Binding an Hsp20/alpha crystallin family protein with a helical minibinder

The starting design was a 73-residue minibinder with three helices. It lay mainly against a helix of its target, an Hsp20/alpha crystallin family protein from Myxococcia, and reached onto nearby strands and loops. Every structure and binding verdict here came from computation, with nothing measured.

Target: MASIPKESIERLLFLRREMDRLFRDFFHSDSDEGAAVELAADIPVDVFETPEEIVIEVELPGLRREDLELSVLRDILIIEGRKPRPQPPSDSRYLCMERSYGAFRRVVELPGAGDMQNLKARFQAGVLSVRLPRIRERRGQKRKVAIE

Starting binder: SREREEAERYFRQARDALERLYEKYKDDGEAAEIVREILERLDGNAERVLSSPGGRKVFRYILDLIRMLFKIN

A model of the two together, with the target as the first chain:
Amino acid sequence: MASIPKESIERLLFLRREMDRLFRDFFHSDSDEGAAVELAADIPVDVFETPEEIVIEVELPGLRREDLELSVLRDILIIEGRKPRPQPPSDSRYLCMERSYGAFRRVVELPGAGDMQNLKARFQAGVLSVRLPRIRERRGQKRKVAIE
Amino acid sequence: SREREEAERYFRQARDALERLYEKYKDDGEAAEIVREILERLDGNAERVLSSPGGRKVFRYILDLIRMLFKIN
């Protein structure tokens, strides 16, 4: 029976941390209007690739760039933020309320061929676009070795 | 209710996935211990989450995360 890869341990530790964060946020949200962590399960994400790039597109309508935080942990992209509830005029009355508001967090696994050091993100027209170059094969490059 | 029933279904699927991970990693003491700790967190919060609005989404998120990280059903 062989030992497991270090990557598996790291993923288990990430899962444990993510669950701790999720339960903490879920139980300690003090909103009087149904305190719950807004989860990213319903945030649409497309991931596609070309010979040159890997592209992730995330629908986040109604947000500003400052409402978003994007971070990377190895091959995991983490998108989080807050959808602010609008402030209608004080003399208004809602007749229908279907929009979602509050904190959100979405985790996306990236293909292993992506160059995470050159990741670029843009938020425009309610869509977060994340682009990273594909890692091109570099095997066979000759290098000189210093002789002492 | 339907909401609670869906939450229970996602909870069961997440728990089953974690038990499969425990079985997969049982011969590596460090990995097995981490999976056991994760199971304890899931079980220890289960009724509180199932009794709360939004609990279905919590367990669905956990299930999706497990499936993504470990490529299991």

The binder's second and third helices covered a hydrophobic stripe formed by target Leu12, Leu15, Met19, Leu22 and Phe23, with salt bridges around its edges. Each step edited the current lead, initially this design, and was compared with it.

The first step was Tyr61Trp/Ile62Phe/Leu65Arg. Binder Tyr61 had hydrogen-bonded to target Glu18 and touched Leu22, Ile62 had met Met19, Leu22 and Phe23, and Leu65 had met Leu15 and Glu18. With these edits introduced, predicted affinity fell. Trp61 lost the hydrogen bond, Phe62 shifted to target Leu15 and Met19, and Arg65 paired with Glu18. The new salt bridge apparently could not offset the disruption, though no edit could be blamed individually.

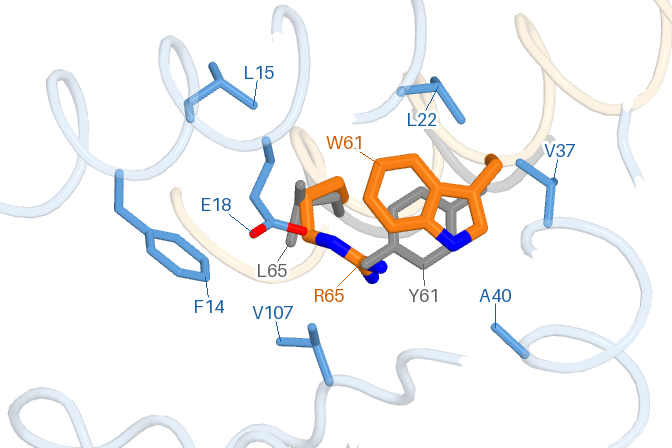
Tyr61Trp and Leu65Arg near target Leu15, Glu18 and Leu22, with old side chains gray, new ones orange and target residues blue. Each close-up shows one of several predicted models, with close polar atoms joined by dashes; the discussion ignores those that don't recur across predictions.

Glu37Asp shortened a binder side chain that formed a salt bridge with target Arg16. The edit spared predicted affinity, and the lead stayed as it was. Aspartate kept the bridge, suggesting that flexible Arg16 could accommodate either length.

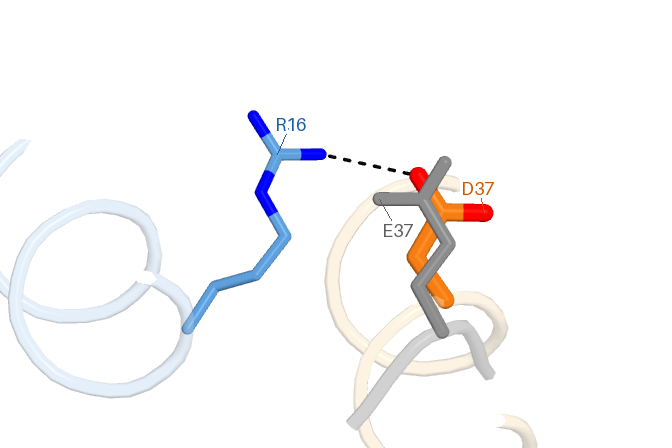
Glu37Asp beside target Arg16.

In Leu18Lys/Ile38Thr/Leu69Phe, binder Leu18 had grazed target Leu15, Ile38 had covered Leu12, Leu15, Arg16 and Met19, and Leu69 had touched Phe14 and Leu15. The computed result was a setback. Lys18 found no stable partner, Thr38 kept only Leu15 and Met19, and Phe69 left Leu15 while reaching Leu73 and Ile76. Thinner coverage of the hydrophobic stripe was a plausible cause.

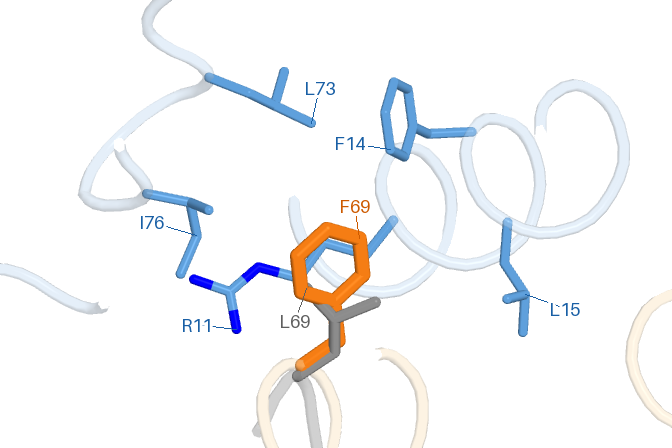
Leu69Phe among target Arg11, Phe14, Leu15, Leu73 and Ile76.

Glu37Gln/Met68Phe/Phe70Trp altered the binder's partner for target Arg16, a methionine lying along Val107, Val108 and Glu109, and a ring against Arg11 and Leu12. In the modelled complex, this variant bound more favorably and became the current lead. Gln37 hydrogen-bonded to Arg16, Phe68 retained Val107 and Glu109, and Trp70 extended to Leu15. Binder Tyr61 also gained target Ile78 and Arg105. Fuller aromatic packing may have helped, but the credit belonged to the set.

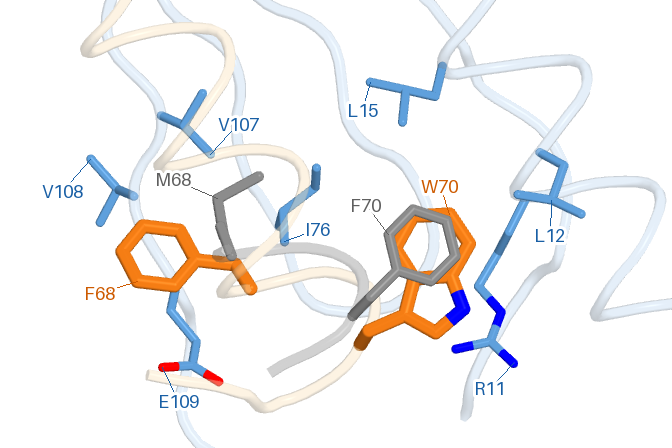
Met68Phe and Phe70Trp with target Arg11, Leu12, Leu15, Val107 and Glu109.

Phe68Pro replaced the ring just installed against target Val107 and Glu109. Predicted affinity was essentially unchanged, and Phe68 stayed. Proline touched Ile76 and Glu109, while binder Lys57 lost its salt bridge to target Asp42. Proline usually disturbs helices, but this position near the helix end seemed forgiving, and its ring dispensable.

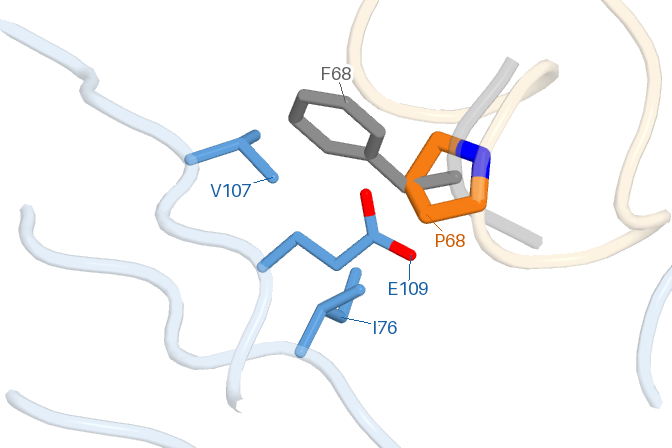
Phe68Pro near target Ile76, Val107 and Glu109.

Val58Lys changed a binder residue resting against target Leu22, Phe26 and Leu39. The prediction made it an improvement, and it joined the current lead. Lysine touched Leu22, Phe23 and Leu39 and hydrogen-bonded to the backbones of Leu22 and Val37. Binder Leu42 and Phe59 also gained target Phe23. Lysine probably suited the site because its hydrocarbon stem could lie against nonpolar groups while its amino tip reached backbone carbonyls.

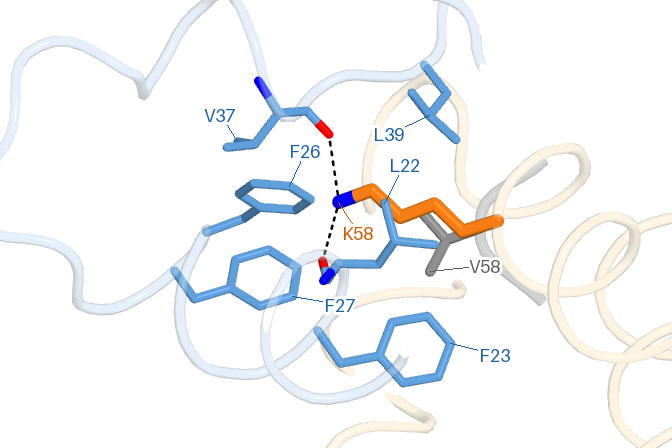
Val58Lys among target Leu22, Phe23, Phe26, Val37 and Leu39.

Val49Leu enlarged a binder side chain touching target Phe23. With it introduced, computed affinity held steady, and the edit was not kept. Leucine met the same ring, while binder Lys58 and Phe59 lost contact with it, so the extra bulk seemed to add nothing overall.

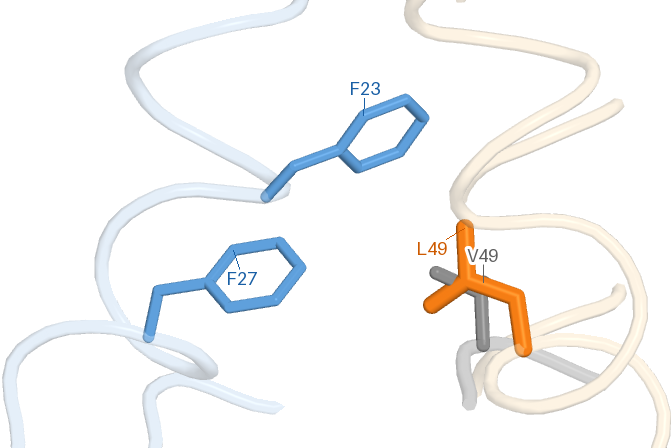
Val49Leu near target Phe23 and Phe27.

Next came Pro53His/Asp64Trp/Leu65Tyr. Binder Pro53 had touched target Glu38, Asp64 had touched Val107, and Leu65 had nestled among Phe14, Leu15, Glu18 and Val107. The combination severely compromised predicted affinity. His53 had no lasting contact, and Trp64 still met only Val107. Tyr65 hydrogen-bonded to Glu18 but left Phe14 and Leu15, and binder Lys58 lost its bond to target Val37. The large rings may have crowded the third helix out of its fit.

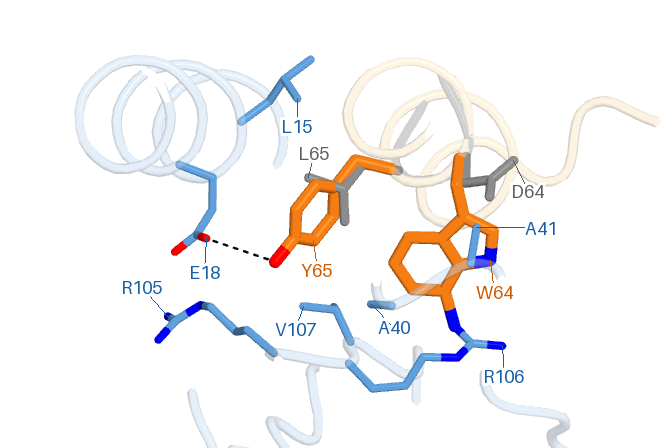
Leu65Tyr and Asp64Trp near target Leu15, Glu18 and Val107, with the old binder laid onto the new pose.

Leu21Val trimmed a residue of the binder's first helix that only brushed target Leu12. The computed verdict was a neutral change, leaving the lead in place. Valine brushed Leu12 too, consistent with a marginal role at the interface.

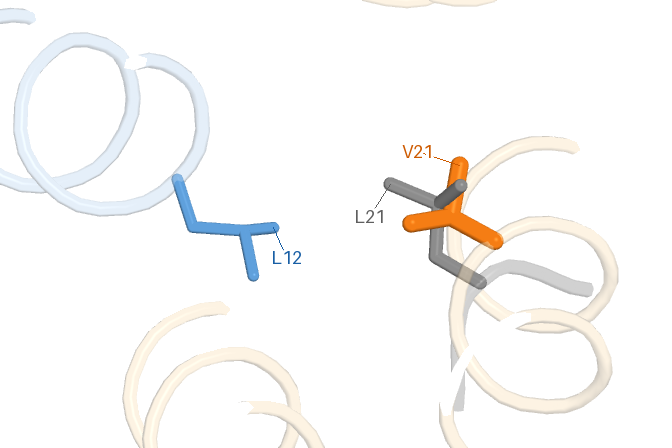
Leu21Val beside target Leu12.

Tyr61Asp replaced the binder ring that hydrogen-bonded to target Glu18 and spanned Leu22, Arg105, Arg106 and Val107. In the model, this variant bound far less favorably than the current lead. Aspartate made no stable contact, the binder shifted, and its Lys57 lost the bridge to target Asp42. This lone edit suggested that tyrosine anchored the pose across the target's helix and strand. Aspartate lacked that reach and could also have been repelled by Glu18.

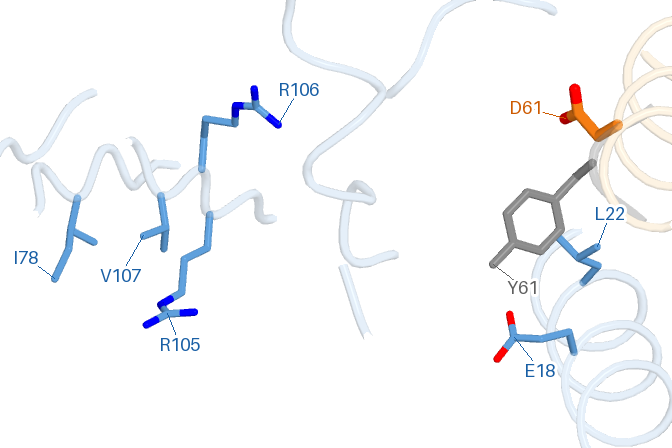
Tyr61Asp with target Glu18, Leu22, Arg105, Arg106 and Val107.

Leu21Tyr/Gln37Val/Leu65Arg changed the binder's light contact with target Leu12, its hydrogen bond to Arg16, and the leucine beside Phe14, Leu15, Glu18 and Val107. Predicted affinity was sharply reduced. Tyr21 reached Ile4 and Leu12, Val37 touched Arg16 without a hydrogen bond, and the pose moved. Arg65 paired with Glu109 but sat close to Arg106. Charge repulsion and lost nonpolar contact may both have contributed.

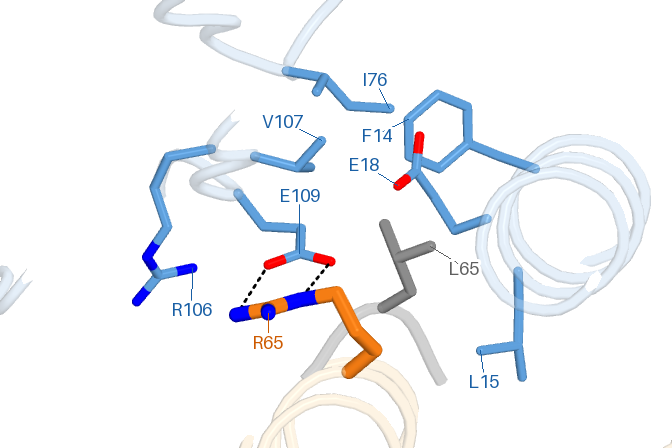
Leu65Arg near target Leu15, Glu18, Arg106 and Glu109.

Ile62Met concerned a binder residue seated against target Leu15, Met19 and Leu22. It was predicted to be a wash, and isoleucine stayed. Methionine kept Leu15 and Met19 and exchanged Leu22 for Glu18 and Phe23. A flexible hydrophobic chain apparently filled this space about equally well.

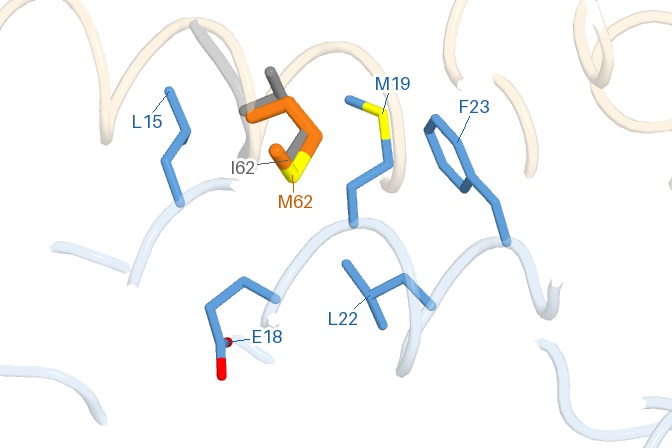
Ile62Met among target Leu15, Glu18, Met19, Leu22 and Phe23.

In Leu18Asn/Gly54Phe/Tyr61Lys, binder Leu18 and Gly54 had only skimmed target Leu15 and Leu39, respectively, while Tyr61 had linked Glu18 and Leu22 to the strand. With these edits, computed affinity fell steeply. The pose shifted, Asn18 had no steady partner, Phe54 found target Phe26, and Lys61 merely grazed Ala40. Losing tyrosine was the likeliest cause, given Tyr61Asp, and a charge complementary to Glu18 did not appear to replace it.

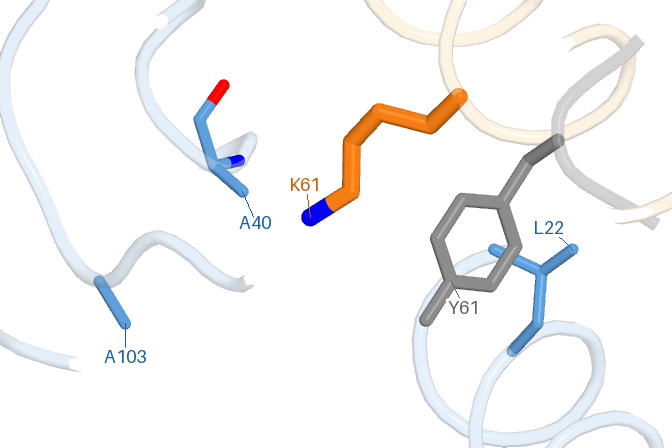
Tyr61Lys near target Leu22, Ala40 and Ala103, with the old binder laid onto the new pose.

Arg60Leu/Asp64Pro/Phe68Tyr altered binder residues facing the strand: Arg60 near target Arg106, Asp64 against Val107, and Phe68 against Ile76, Val107 and Glu109. The set badly compromised modelled affinity. Leu60 removed the like-charge pairing but hardly reached Asp42, Pro64 kept Val107, and Tyr68 turned to hydrogen-bond with Arg11. Proline at 64, deeper within the helix than at 68, may have distorted the backbone, although it was not tested alone.

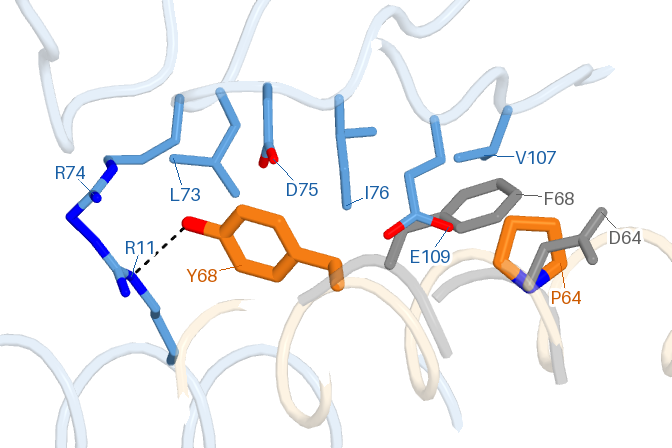
Phe68Tyr and Asp64Pro near target Arg11, Ile76, Val107 and Glu109.

In Asp28Ser/Arg41Ile/Phe68Met, binder Asp28 had no stable partner, Arg41 lay beside target Arg16 and formed a salt bridge with Asp20, and Phe68 met Ile76, Val107 and Glu109. The computed result was a major setback. Ser28 touched Ile4, Ile41 moved to Met19 and Phe23, and Met68 lost Val107. Binder Lys57 and Lys58 also lost polar links to target Asp42 and Leu22. Since position 68 had tolerated proline, giving up the Asp20 bridge was a reasonable but unproven explanation.

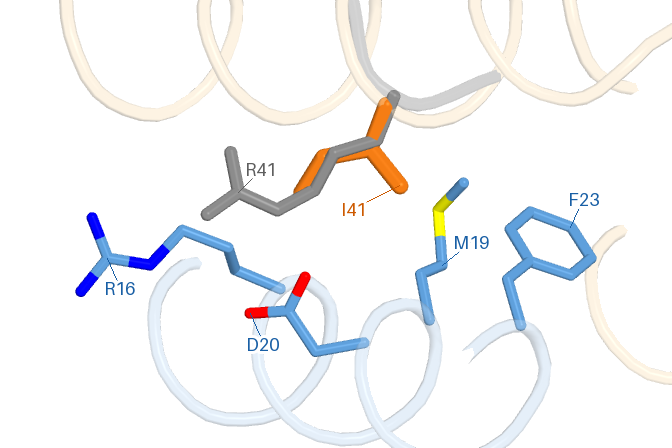
Arg41Ile near target Arg16, Met19, Asp20 and Phe23, with the old binder laid onto the new pose.

Asn45Leu/Leu65Phe/Trp70Asp changed binder residues contacting, in turn, target Phe23, the patch from Phe14 to Val107, and Arg11, Leu12 and Leu15. In the predicted complex, the variant bound much less favorably than the current lead. Leu45 added Met19, but Phe65 kept only Phe14 and Leu15, Asp70 made no steady contact, and the pose shifted. Exchanging a broad ring for a small charge beside target leucines probably hurt, perhaps along with the edit at 65.

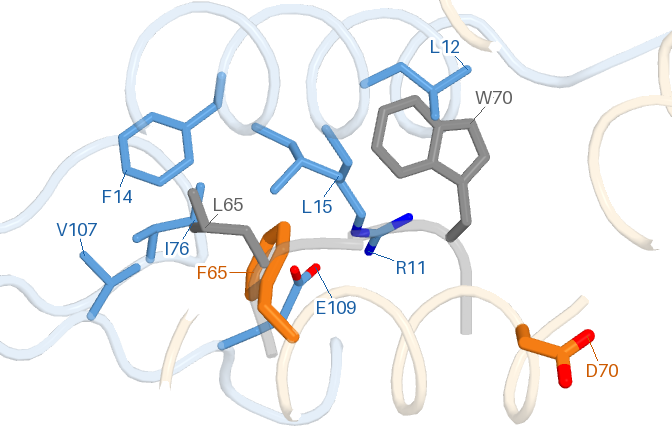
Leu65Phe and Trp70Asp near target Arg11, Leu12, Phe14 and Leu15.

The best design overall carried Glu37Gln/Val58Lys/Met68Phe/Phe70Trp. It was predicted to bind better than the start, with a confidently modelled interface.

Final binder: SREREEAERYFRQARDALERLYEKYKDDGEAAEIVRQILERLDGNAERVLSSPGGRKKFRYILDLIRFLWKIN

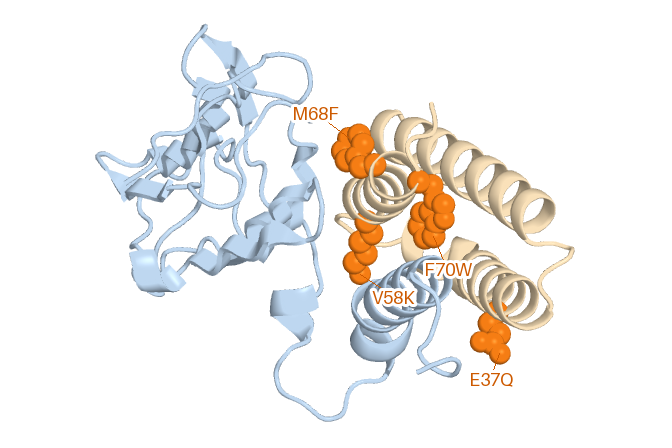
The final complex, with the target pale blue, the binder pale orange and side chains differing from the start as orange spheres.

For this target, the predictions favored nonpolar cover over the helical stripe, supplied by binder Ile38, Leu42, Ile62, Leu65 and Trp70, together with well-placed polar bonds. The clearest preferences were tyrosine at binder position 61, joining target Glu18 to the neighboring strand, and lysine at 58, reaching target backbone carbonyls. Leucine at 65, an aromatic at 70 and an Arg41 bridge to target Asp20 also looked worth keeping, though that evidence came from combined edits. Binder positions 21, 37, 49 and 62 accepted conservative swaps, and 68 accepted even proline. The predictions argued against replacing Tyr61 with a charged residue and, less directly, against charges or rings at 65, small polar residues at 38 or 70, and proline in the middle of the third helix.